# Shaping a nanobody against a cupin surface

The nanobody covers a patch of strands and loops on its target, a cupin from Cyanobacteriota. The patch mixes hydrophobic phenylalanine, leucine and proline side chains with charged arginine and aspartate. All structures and binding effects here are model predictions, so experiments might show something different.

Target sequence: MSERCLFRFGFIWIRQMSLLPGEATPWHYDLCHRITVVLQGHTLAIEYDDRMPTKNVTYKPVQIDWDKPSAHLHRAVNSSSEFYEELTIFFLDRPGLNPQPR

Starting nanobody: QVQLVESGGGLVQAGGSLRLSCTASGYSLSFNIMAWYRQAPGKERELVAAISIDGITRYADSVKGRFTISRDNTKNTVSLQMDSLKPEDTAVYYCNAINLQPSLSGDNDFWGQGTQVTVSS

A model of the two together, with the target as the first chain:
């Protein structure tokens, strides 16, 4: 996984993230609401550590998603043969959110 | 393990004031988003106030004008000054720190044990 900070001020953090074929994010929780902008790639496999089924997600070009904080420890795997790239805009004040249990 | 320690809670009469403090030993808070949350019995935990690493503040509507969050990086502390307290402010107050390091995985979210604030009418 490659990761770069593009912008950070106040409660806004903008991150670029990419996955080569077969790469995965670390196991993590998403703590904040965020906007995800898919720049390249079509498919991620979302894996969970708690025996939940793997969720396969397919993206349209330049797909924009609003994502809530996650309830479960997970990772994203680039299960495709293509490069995957996204921007993520994090809202670090977590508006309207009850923090998730760990 | 990072441990956040809250202090300054207690019993106070309506209209009174309290000052909460939060610190950590062996861990610098200066590169963290810091926040205070509260939880009343039978309710969900809610954001009260937050402060960014560059000092930008945000407040819940219910506390604006009455509460002030501040940080002092030289003392490794974050504080919540609570004025004009109301019985509705009665809750356990939790200090929260979010580490903004871009490559971190796992636990970037640190919590204190909480401090009780009780406002009597």
């Amino acid at each position: 996984m490659s990761e770069r900070c593009l912008f950070r001020f106040g409660f806004i953090w903008i991150r670029q993230m990419s996955l080569l074929p077969g790469e995965a994010t670390p196991w993590h929780y998403d703590l904040c609401h965020r906007i995800t902008v898919v720049l390249q790639g079509h498919t991620l496999a979302i894996e969970y550590d708690d025996r939940m089924p793997t969720k396969n997600v397919t993206y349209k070009p330049v797909q924009i998603d609003w994502d809530k904080p996650s309830a479960h420890l997970h990772r994203a795997v680039n299960s495709s043969s293509e490069f995957y790239e996204e921007l993520t805009i994090f809202f670090l004040d977590r508006p309207g959110l009850n923090p998730q249990p760990r | 393990q990072v441990q956040l320690v809250e202090s300054g809670g207690g019993l106070v009469q309506a209209g009174g004031s309290l000052r909460l403090s939060c610190t950590a030993s062996g861990y610098s808070l200066s590169f963290n988003i810091m926040a205070w949350y509260r939880q009343a019995p039978g309710k969900e935990r809610e954001l009260v106030a937050a402060i960014s690493i560059d000092g930008i503040t945000r407040y819940a509507d219910s506390v604006k004008g009455r509460f002030t969050i501040s940080r002092d990086n030289t003392k490794n502390t974050v504080s919540l000054q609570m004025d004009s307290l109301k019985p509705e402010d009665t809750a356990v107050y939790y200090c929260n720190a979010i580490n903004l390091q871009p490559s971190l995985s796992g636990d970037n979210d640190f919590w204190g044990q909480g401090t009780q604030v009780t406002v009597s009418s």

Residues are numbered sequentially along each chain, without an antibody numbering scheme. Target residues are marked as such, and all others belong to the binder.

## 1. Ala50Val, Ile51Val and Leu100Lys

In CDR2, Ala50 rests against target Phe11, which Ile51 only grazes. In CDR3, Leu100 contacts target Arg8 and Leu92, and its backbone hydrogen-bonds to that arginine. What follows from two valines and a lysine?

Result: Predicted affinity falls, and the starting design stays. The model cannot place the variant reliably. A lysine beside target Arg8 may be repelled, though the valines could also contribute.

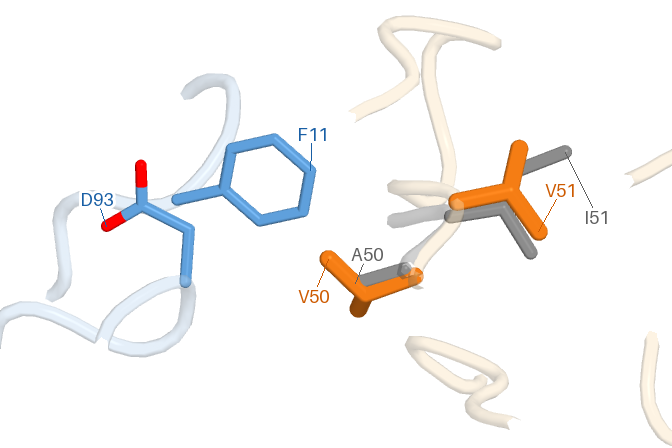
Ala50Val and Ile51Val near target Phe11 and Asp93, with old side chains gray, new ones orange and target residues blue. In every panel, a dashed line is a polar contact in that particular model; the text goes by what most predictions agree on, which may be fewer bonds.

## 2. Ser52Tyr and Leu100Glu

Ser52 in CDR2 lies against target Gly10 and Phe11, and Leu100 against target Arg8 and Leu92. How do a large ring and a negative charge fare here?

Result: The variant is less likely to bind, by the model, and is dropped. No dependable pose emerges. Tyrosine may crowd the target loop, or position 100 may prefer a hydrophobic side chain to either charge.

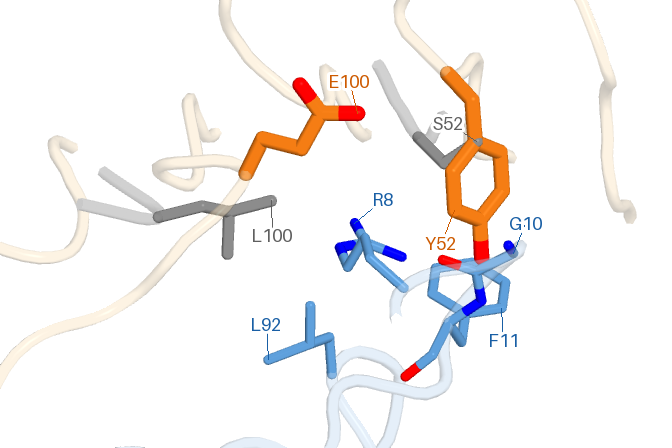
Leu100Glu and Ser52Tyr with target Arg8, Gly10, Phe11 and Leu92.

## 3. Arg58Leu and Gly106Ser

Arg58 in CDR2 leans on target Phe11 and forms a salt bridge with target Asp93. Gly106 in CDR3 brushes target Trp27 and His28. What do leucine and serine do in their places?

Result: The pair is predicted to be harmful and is not kept. The pose is uncertain, but leucine cannot form the salt bridge, a plausible cost. Serine might also restrict the loop.

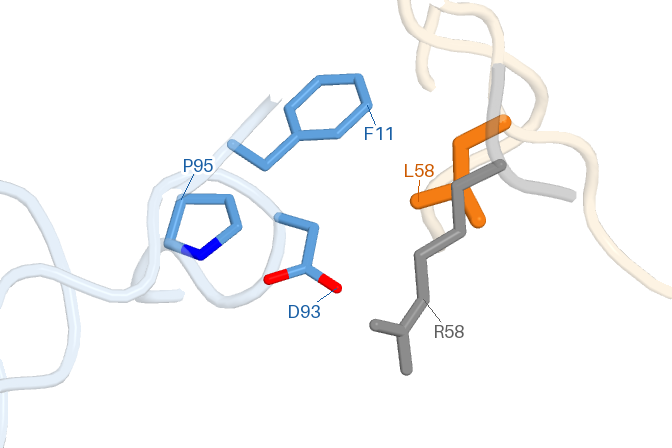
Arg58Leu beside target Phe11, Asp93 and Pro95.

## 4. Asn32Gln

Asn32 in CDR1 has no lasting contact with the target. What happens when its amide sits one carbon farther out?

Result: Predicted affinity rises, making this the best design so far. Gln32 lies against target Arg8 and Leu92 and hydrogen-bonds to target Arg8 and the backbone of target Gly10. The extra reach apparently outweighs two losses: Ser52's packing against target Phe11 and Leu100's backbone bond to target Arg8.

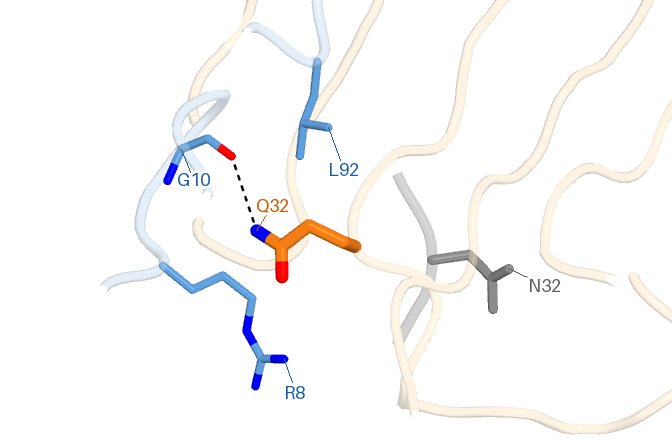
Asn32Gln with target Arg8, Gly10 and Leu92.

## 5. Leu100Ile, Ser103Asn and Leu104Trp

With Gln32 in place, Leu100 only skims target Arg8. Farther along CDR3, Ser103 grazes target Glu3, and Leu104 sits among target Met1, Arg15, Thr25, Pro26 and His28. How does reshaping all three affect the complex?

Result: The changes are predicted to stabilize it, and all carry forward. Ile100 contacts target Arg8, Trp13 and Leu92. Trp104 keeps leucine's partners, adds target Met17 and Glu3, and hydrogen-bonds to that glutamate. Asn103 merely brushes target Pro26, while Gln32 loses its bond to target Gly10. Fuller packing at 100 and 104 probably explains the gain, though their shares cannot be separated.

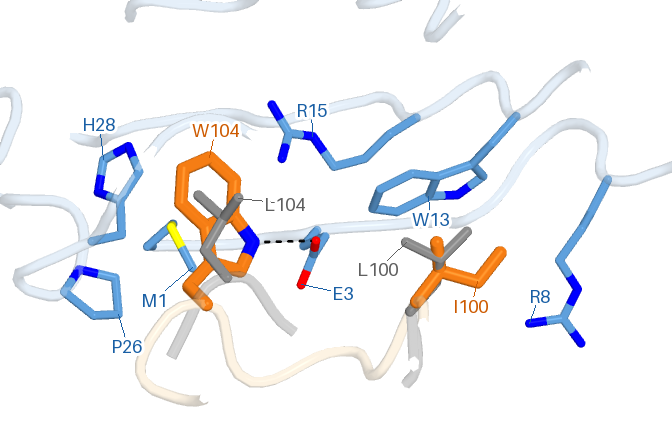
Leu104Trp and Leu100Ile among target Met1, Glu3, Arg8, Trp13, Arg15, Pro26 and His28.

## 6. Ala50Asn and Asp54Trp

Ala50 touches target Phe11. Asp54, also in CDR2, rests on target Phe9 and hydrogen-bonds to the backbone of target Gly10. What is the effect of larger side chains at both?

Result: Predicted affinity falls sharply, and the variant, which has no reliable pose, is discarded. Tryptophan probably sacrifices the hydrogen bond and crowds the loop, while polar asparagine may suit the target's phenyl ring poorly.

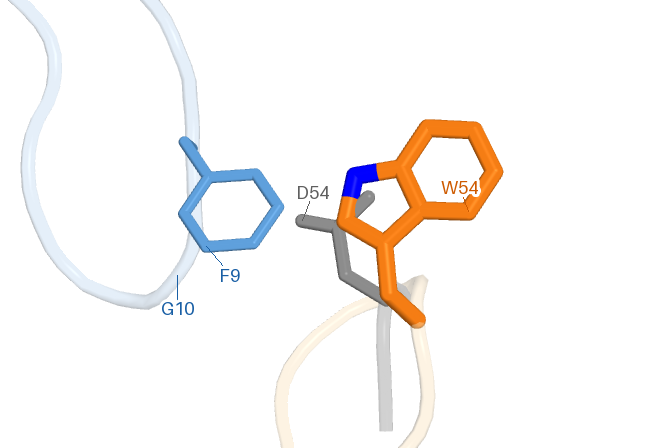
Asp54Trp near target Phe9 and Gly10, with the variant laid onto the earlier design's pose.

## 7. Ile98Val and Asp107Glu

In CDR3, Ile98 nestles against target Leu31 and Leu92, while Asp107 scarcely reaches target Arg102. Does it matter if the first shrinks and the second grows?

Result: Predicted affinity decreases, so neither change stays. Val98 retains only a faint contact with target Leu92, and Glu107 remains marginal. Lost hydrophobic packing at 98 is the likelier cause.

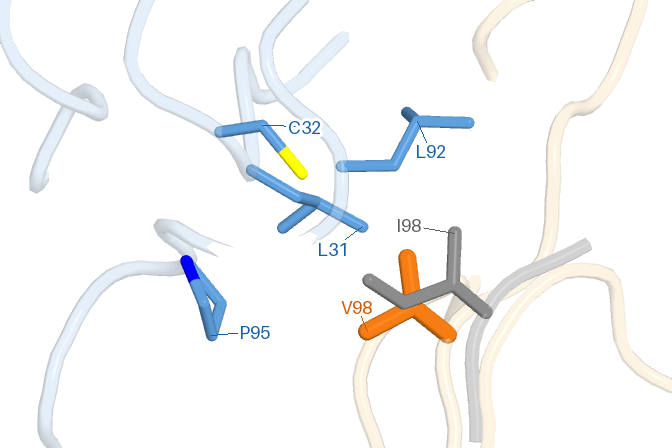
Ile98Val with target Leu31, Cys32, Leu92 and Pro95.

## 8. Ile100Val, Ser105Thr and Asp109Arg

Ile100 meets target Arg8, Trp13 and Leu92. In the same loop, Ser105 now has no steady partner, and Asp109 lies on target Leu31. How does the design respond to two small changes and a charge reversal?

Result: It is much less likely to bind, by the model, and the changes are dropped. Val100 loses target Arg8, Thr105 stays unengaged, and Arg109 trades target Leu31 for a hydrogen bond to the backbone of target Arg94. Thinner packing may be responsible, as may added positive charge near a target arginine.

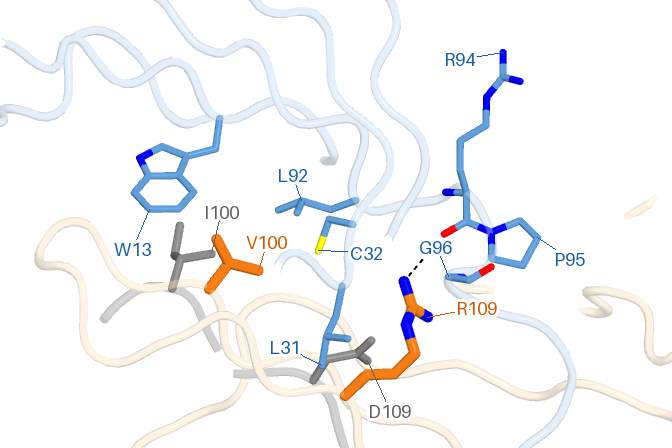
Ile100Val and Asp109Arg amid target residues including Trp13, Leu31, Leu92 and Arg94.

## 9. Ile33Tyr and Trp104Phe

Ile33 in CDR1 sits against target Phe11 and Leu92. Trp104 covers target Met1, Glu3, Arg15, Met17, Thr25, Pro26 and His28, hydrogen-bonding to the glutamate. What comes of enlarging one and trimming the other?

Result: Together the changes are predicted to be very harmful, and neither is kept. With no trustworthy pose, contacts cannot show which is to blame. Tyrosine may not fit at 33, or phenylalanine may underfill the site at 104.

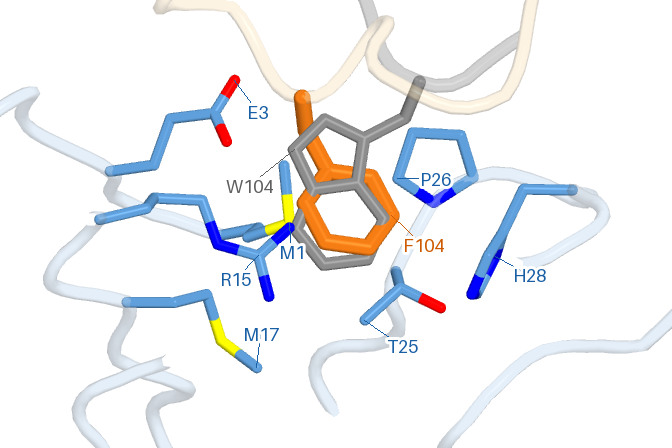
Trp104Phe with target Met1, Glu3, Arg15, Met17, Thr25, Pro26 and His28.

## 10. Ile51Thr and Trp104Phe

Ile51 lightly touches target Phe11, and Trp104 occupies the site around target Glu3, Arg15 and Pro26. How does phenylalanine at 104 fare alongside threonine at 51?

Result: The pair is predicted to be harmless, with about the same affinity, and the best design so far is retained. Thr51 still grazes target Phe11. Phe104 preserves tryptophan's packing without the hydrogen bond to target Glu3, suggesting that this bond is dispensable. It also points to Ile33Tyr as the likely problem in variant 9.

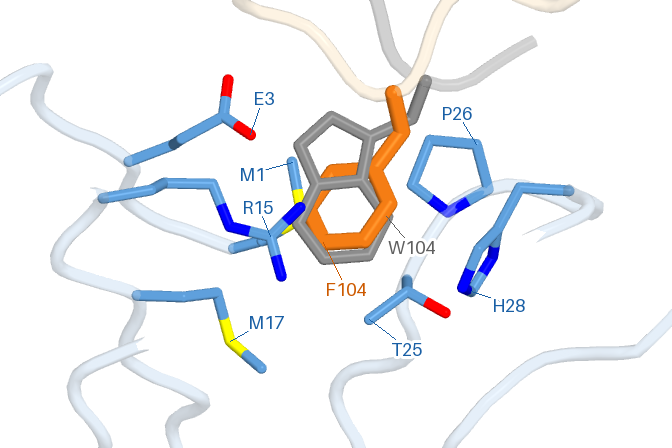
Trp104Phe at the site that includes target Glu3, Arg15, Pro26 and His28.

## 11. Asp54Asn and Ile100Leu

Asp54 contacts target Phe9 and bonds to the backbone of target Gly10, while Ile100 touches target Arg8, Trp13 and Leu92. What do two conservative changes do?

Result: Predicted affinity decreases steeply, and the variant is set aside. Asn54 keeps aspartate's contacts, while Leu100 loses only target Arg8. These small differences hardly explain so large an effect, but the charge at 54 or the branching at 100 may matter.

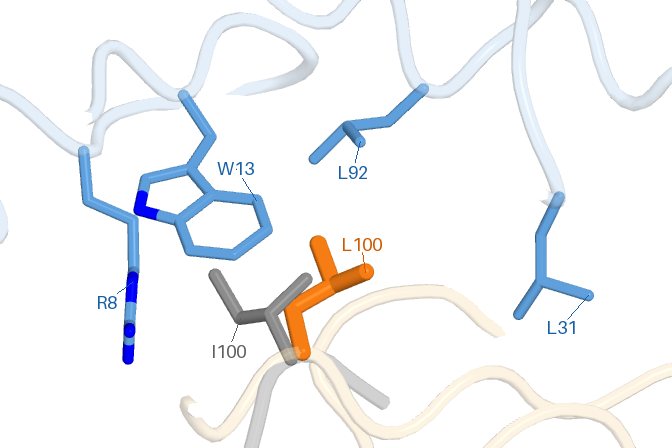
Ile100Leu beside target Arg8, Trp13, Leu31 and Leu92.

## 12. Ile98Val and Asn99Ser

Ile98 rests on target Leu31 and Leu92, and neighboring Asn99 just reaches target Leu31. What happens when both are shortened?

Result: The changes are predicted to destabilize the complex and are left behind. Neither new residue holds a steady target contact. Both variants containing Ile98Val lose ground, which suggests that isoleucine's extra carbon matters, although neither isolates it.

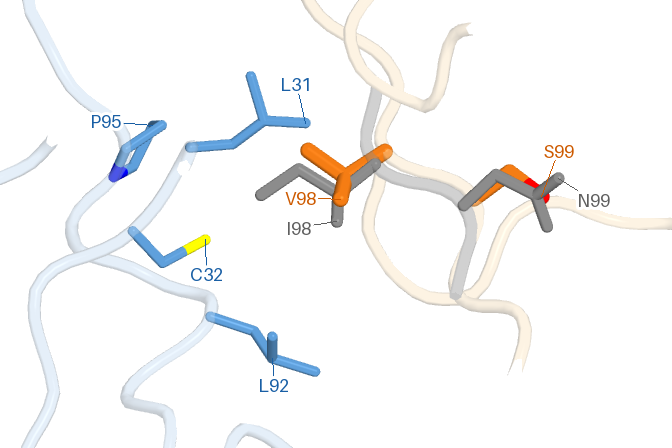
Ile98Val and Asn99Ser near target Leu31, Cys32, Leu92 and Pro95.

## 13. Pro102Met and Asp109Gly

Pro102 in CDR3 skims target Glu3, and Asp109 lies against target Leu31. What follows from removing a proline and introducing a glycine?

Result: Predicted affinity increases, and both changes join the best design so far. Met102 has no steady partner, and Gly109 only brushes target Leu31. Elsewhere, Asn103 settles against target Trp13, while Asn108 contacts target Leu31 and hydrogen-bonds to the backbone of target Tyr29. The benefit may be indirect, with a freer backbone letting neighbors fit more closely.

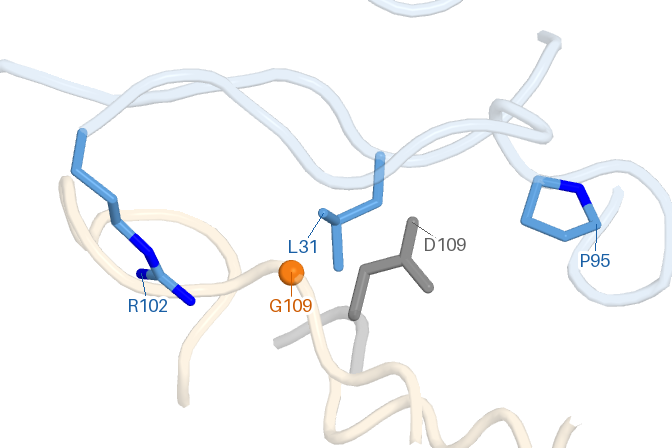
Asp109Gly with target Leu31, Pro95 and Arg102.

## 14. Ser28Thr and Asn108Lys

Ser28 in CDR1 makes no stable target contact. Asn108 touches target Leu31 and bonds to the backbone of target Tyr29. How do threonine and lysine compare?

Result: By the model, this variant is more likely to bind, and it carries forward. Lys108 gives up the hydrogen bond and lies against target Tyr29 and Pro99, while Gln32 regains packing against target Arg8. Thr28 remains unengaged, so lysine's long chain lying along the target's rings is the more plausible source of the gain.

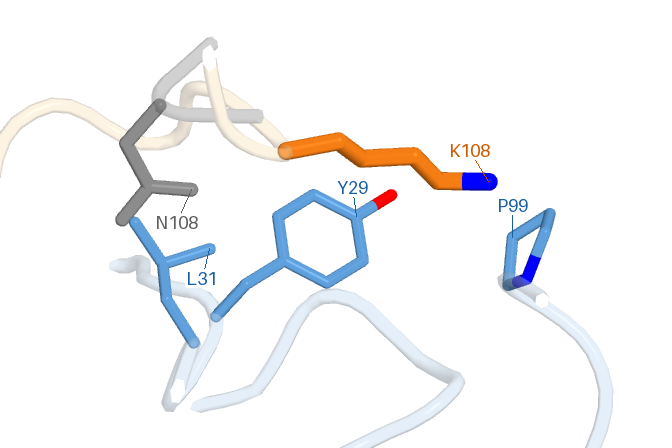
Asn108Lys near target Tyr29, Leu31 and Pro99.

## 15. Leu29Phe and Lys108Asn

Leu29 in CDR1 has no regular target partner, whereas Lys108 meets target Tyr29 and Pro99. What results from adding a ring at 29 and restoring asparagine at 108?

Result: Predicted affinity falls, so Leu29 and Lys108 stay. Phe29 finds no steady contact, and Asn108 returns to target Leu31. Ile98 gains target Pro95 and Met102 gains target Glu3 and Arg4, but Asn103 leaves target Trp13, and Asp54 loses a salt bridge to target Arg8 present in the best design so far. This fits a preference for lysine at 108, though Phe29 could act indirectly.

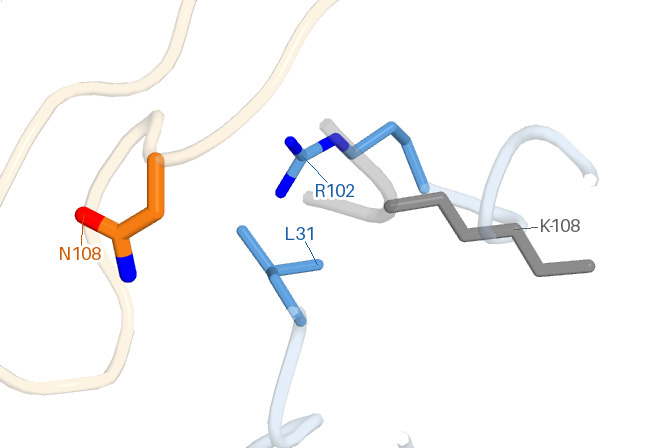
Lys108Asn with target Leu31 and Arg102, the old binder laid onto the new pose.

## 16. Ile100Leu and Trp104Leu

Ile100 contacts target Arg8, Trp13 and Leu92. Trp104 now covers target Met1, Glu3, Arg15, Thr25, Pro26 and His28, still bonding to the glutamate. How do the original leucines perform in this setting?

Result: They are predicted to destabilize the complex greatly and are not adopted. Leu100 keeps the same partners, but Leu104 makes only glancing contacts. Gln32 loses target Arg8 and Ile98 loses target Leu92, although framework Arg45 gains target Pro99. An underfilled site at 104 is a likely cause, and variant 11 suggests that Leu100 may contribute too.

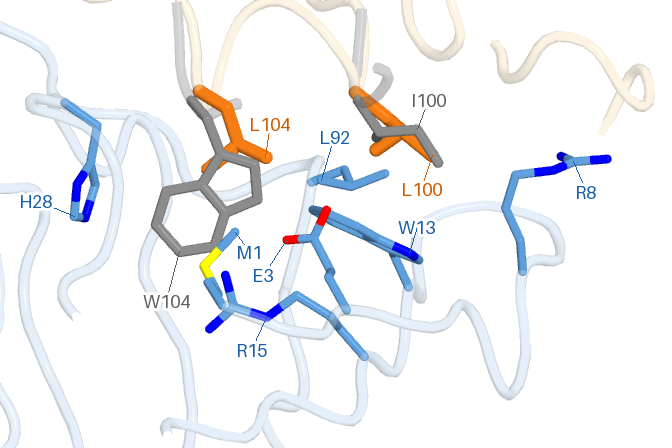
Trp104Leu and Ile100Leu among target Met1, Glu3, Arg8, Trp13, Arg15, His28 and Leu92.

## 17. Trp104Tyr

Trp104 spans target Glu3 and Arg15 on the strands and target Met1, Thr25, Pro26 and His28 in the loops. What does tyrosine do there as the only change?

Result: Predicted affinity falls a long way, and tryptophan stays. Tyr104 hydrogen-bonds to target Arg15 but packs only against target Met1, Pro26 and His28. Gln32, Ile56 and Ile98 lose target Arg8, Phe11 and Leu92, respectively, while Ile98 picks up target Cys32. Since phenylalanine is tolerated in variant 10, albeit in an earlier design, the hydroxyl is a likelier culprit than ring size, perhaps by drawing the ring out of position.

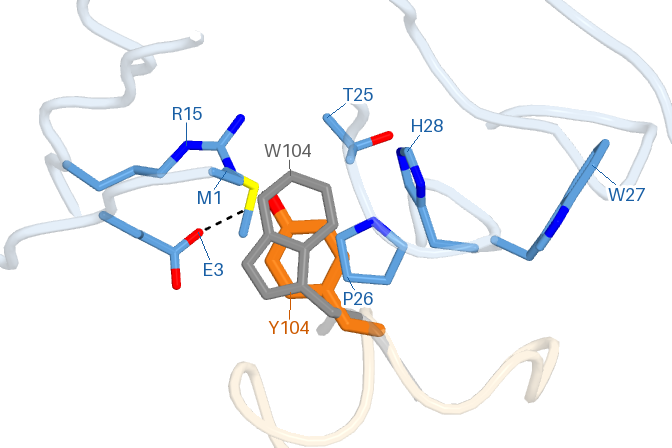
Trp104Tyr with target Met1, Glu3, Arg15, Thr25, Pro26, Trp27 and His28.

## What this target wants from a binder

The best design overall is variant 14, carrying Ser28Thr, Asn32Gln, Leu100Ile, Pro102Met, Ser103Asn, Leu104Trp, Asn108Lys and Asp109Gly. By the model, it is far more likely to bind than the starting nanobody, and its interface is predicted with confidence.

Final nanobody: QVQLVESGGGLVQAGGSLRLSCTASGYTLSFQIMAWYRQAPGKERELVAAISIDGITRYADSVKGRFTISRDNTKNTVSLQMDSLKPEDTAVYYCNAINIQMNWSGDKGFWGQGTQVTVSS

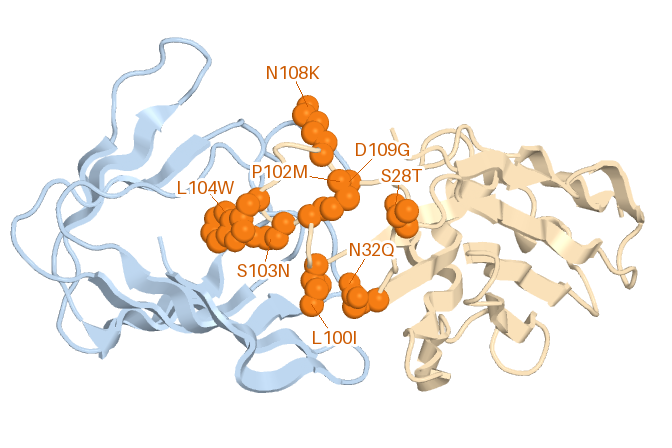
The whole final complex, with the target pale blue, the binder pale orange and side chains that differ from the start as orange spheres.

The predictions favor compact hydrophobic side chains around target Phe11 and Leu92, supplied by Ile33, Ala50, Ile56, Ile98 and Ile100. Polar partners surround them: Gln32 reaches target Arg8, Asp54 pairs with that arginine and the backbone of target Gly10, and Arg58 pairs with target Asp93.

In CDR3, they favor tryptophan at 104 to cover the site around target Arg15 and Pro26, with phenylalanine apparently tolerated. A freer backbone at 102 and 109 and a long lysine at 108 also seem useful, though none is tested alone. Framework Tyr37 and Trp111 add aromatic packing near target Leu97.

The predictions argue most directly against tyrosine at 104. Evidence from combined changes also discourages leucine at 104, replacing isoleucine at 98 or 100, adding bulk at 33, 50, 52 or 54, removing the charges at 54 and 58, and placing arginine at 109.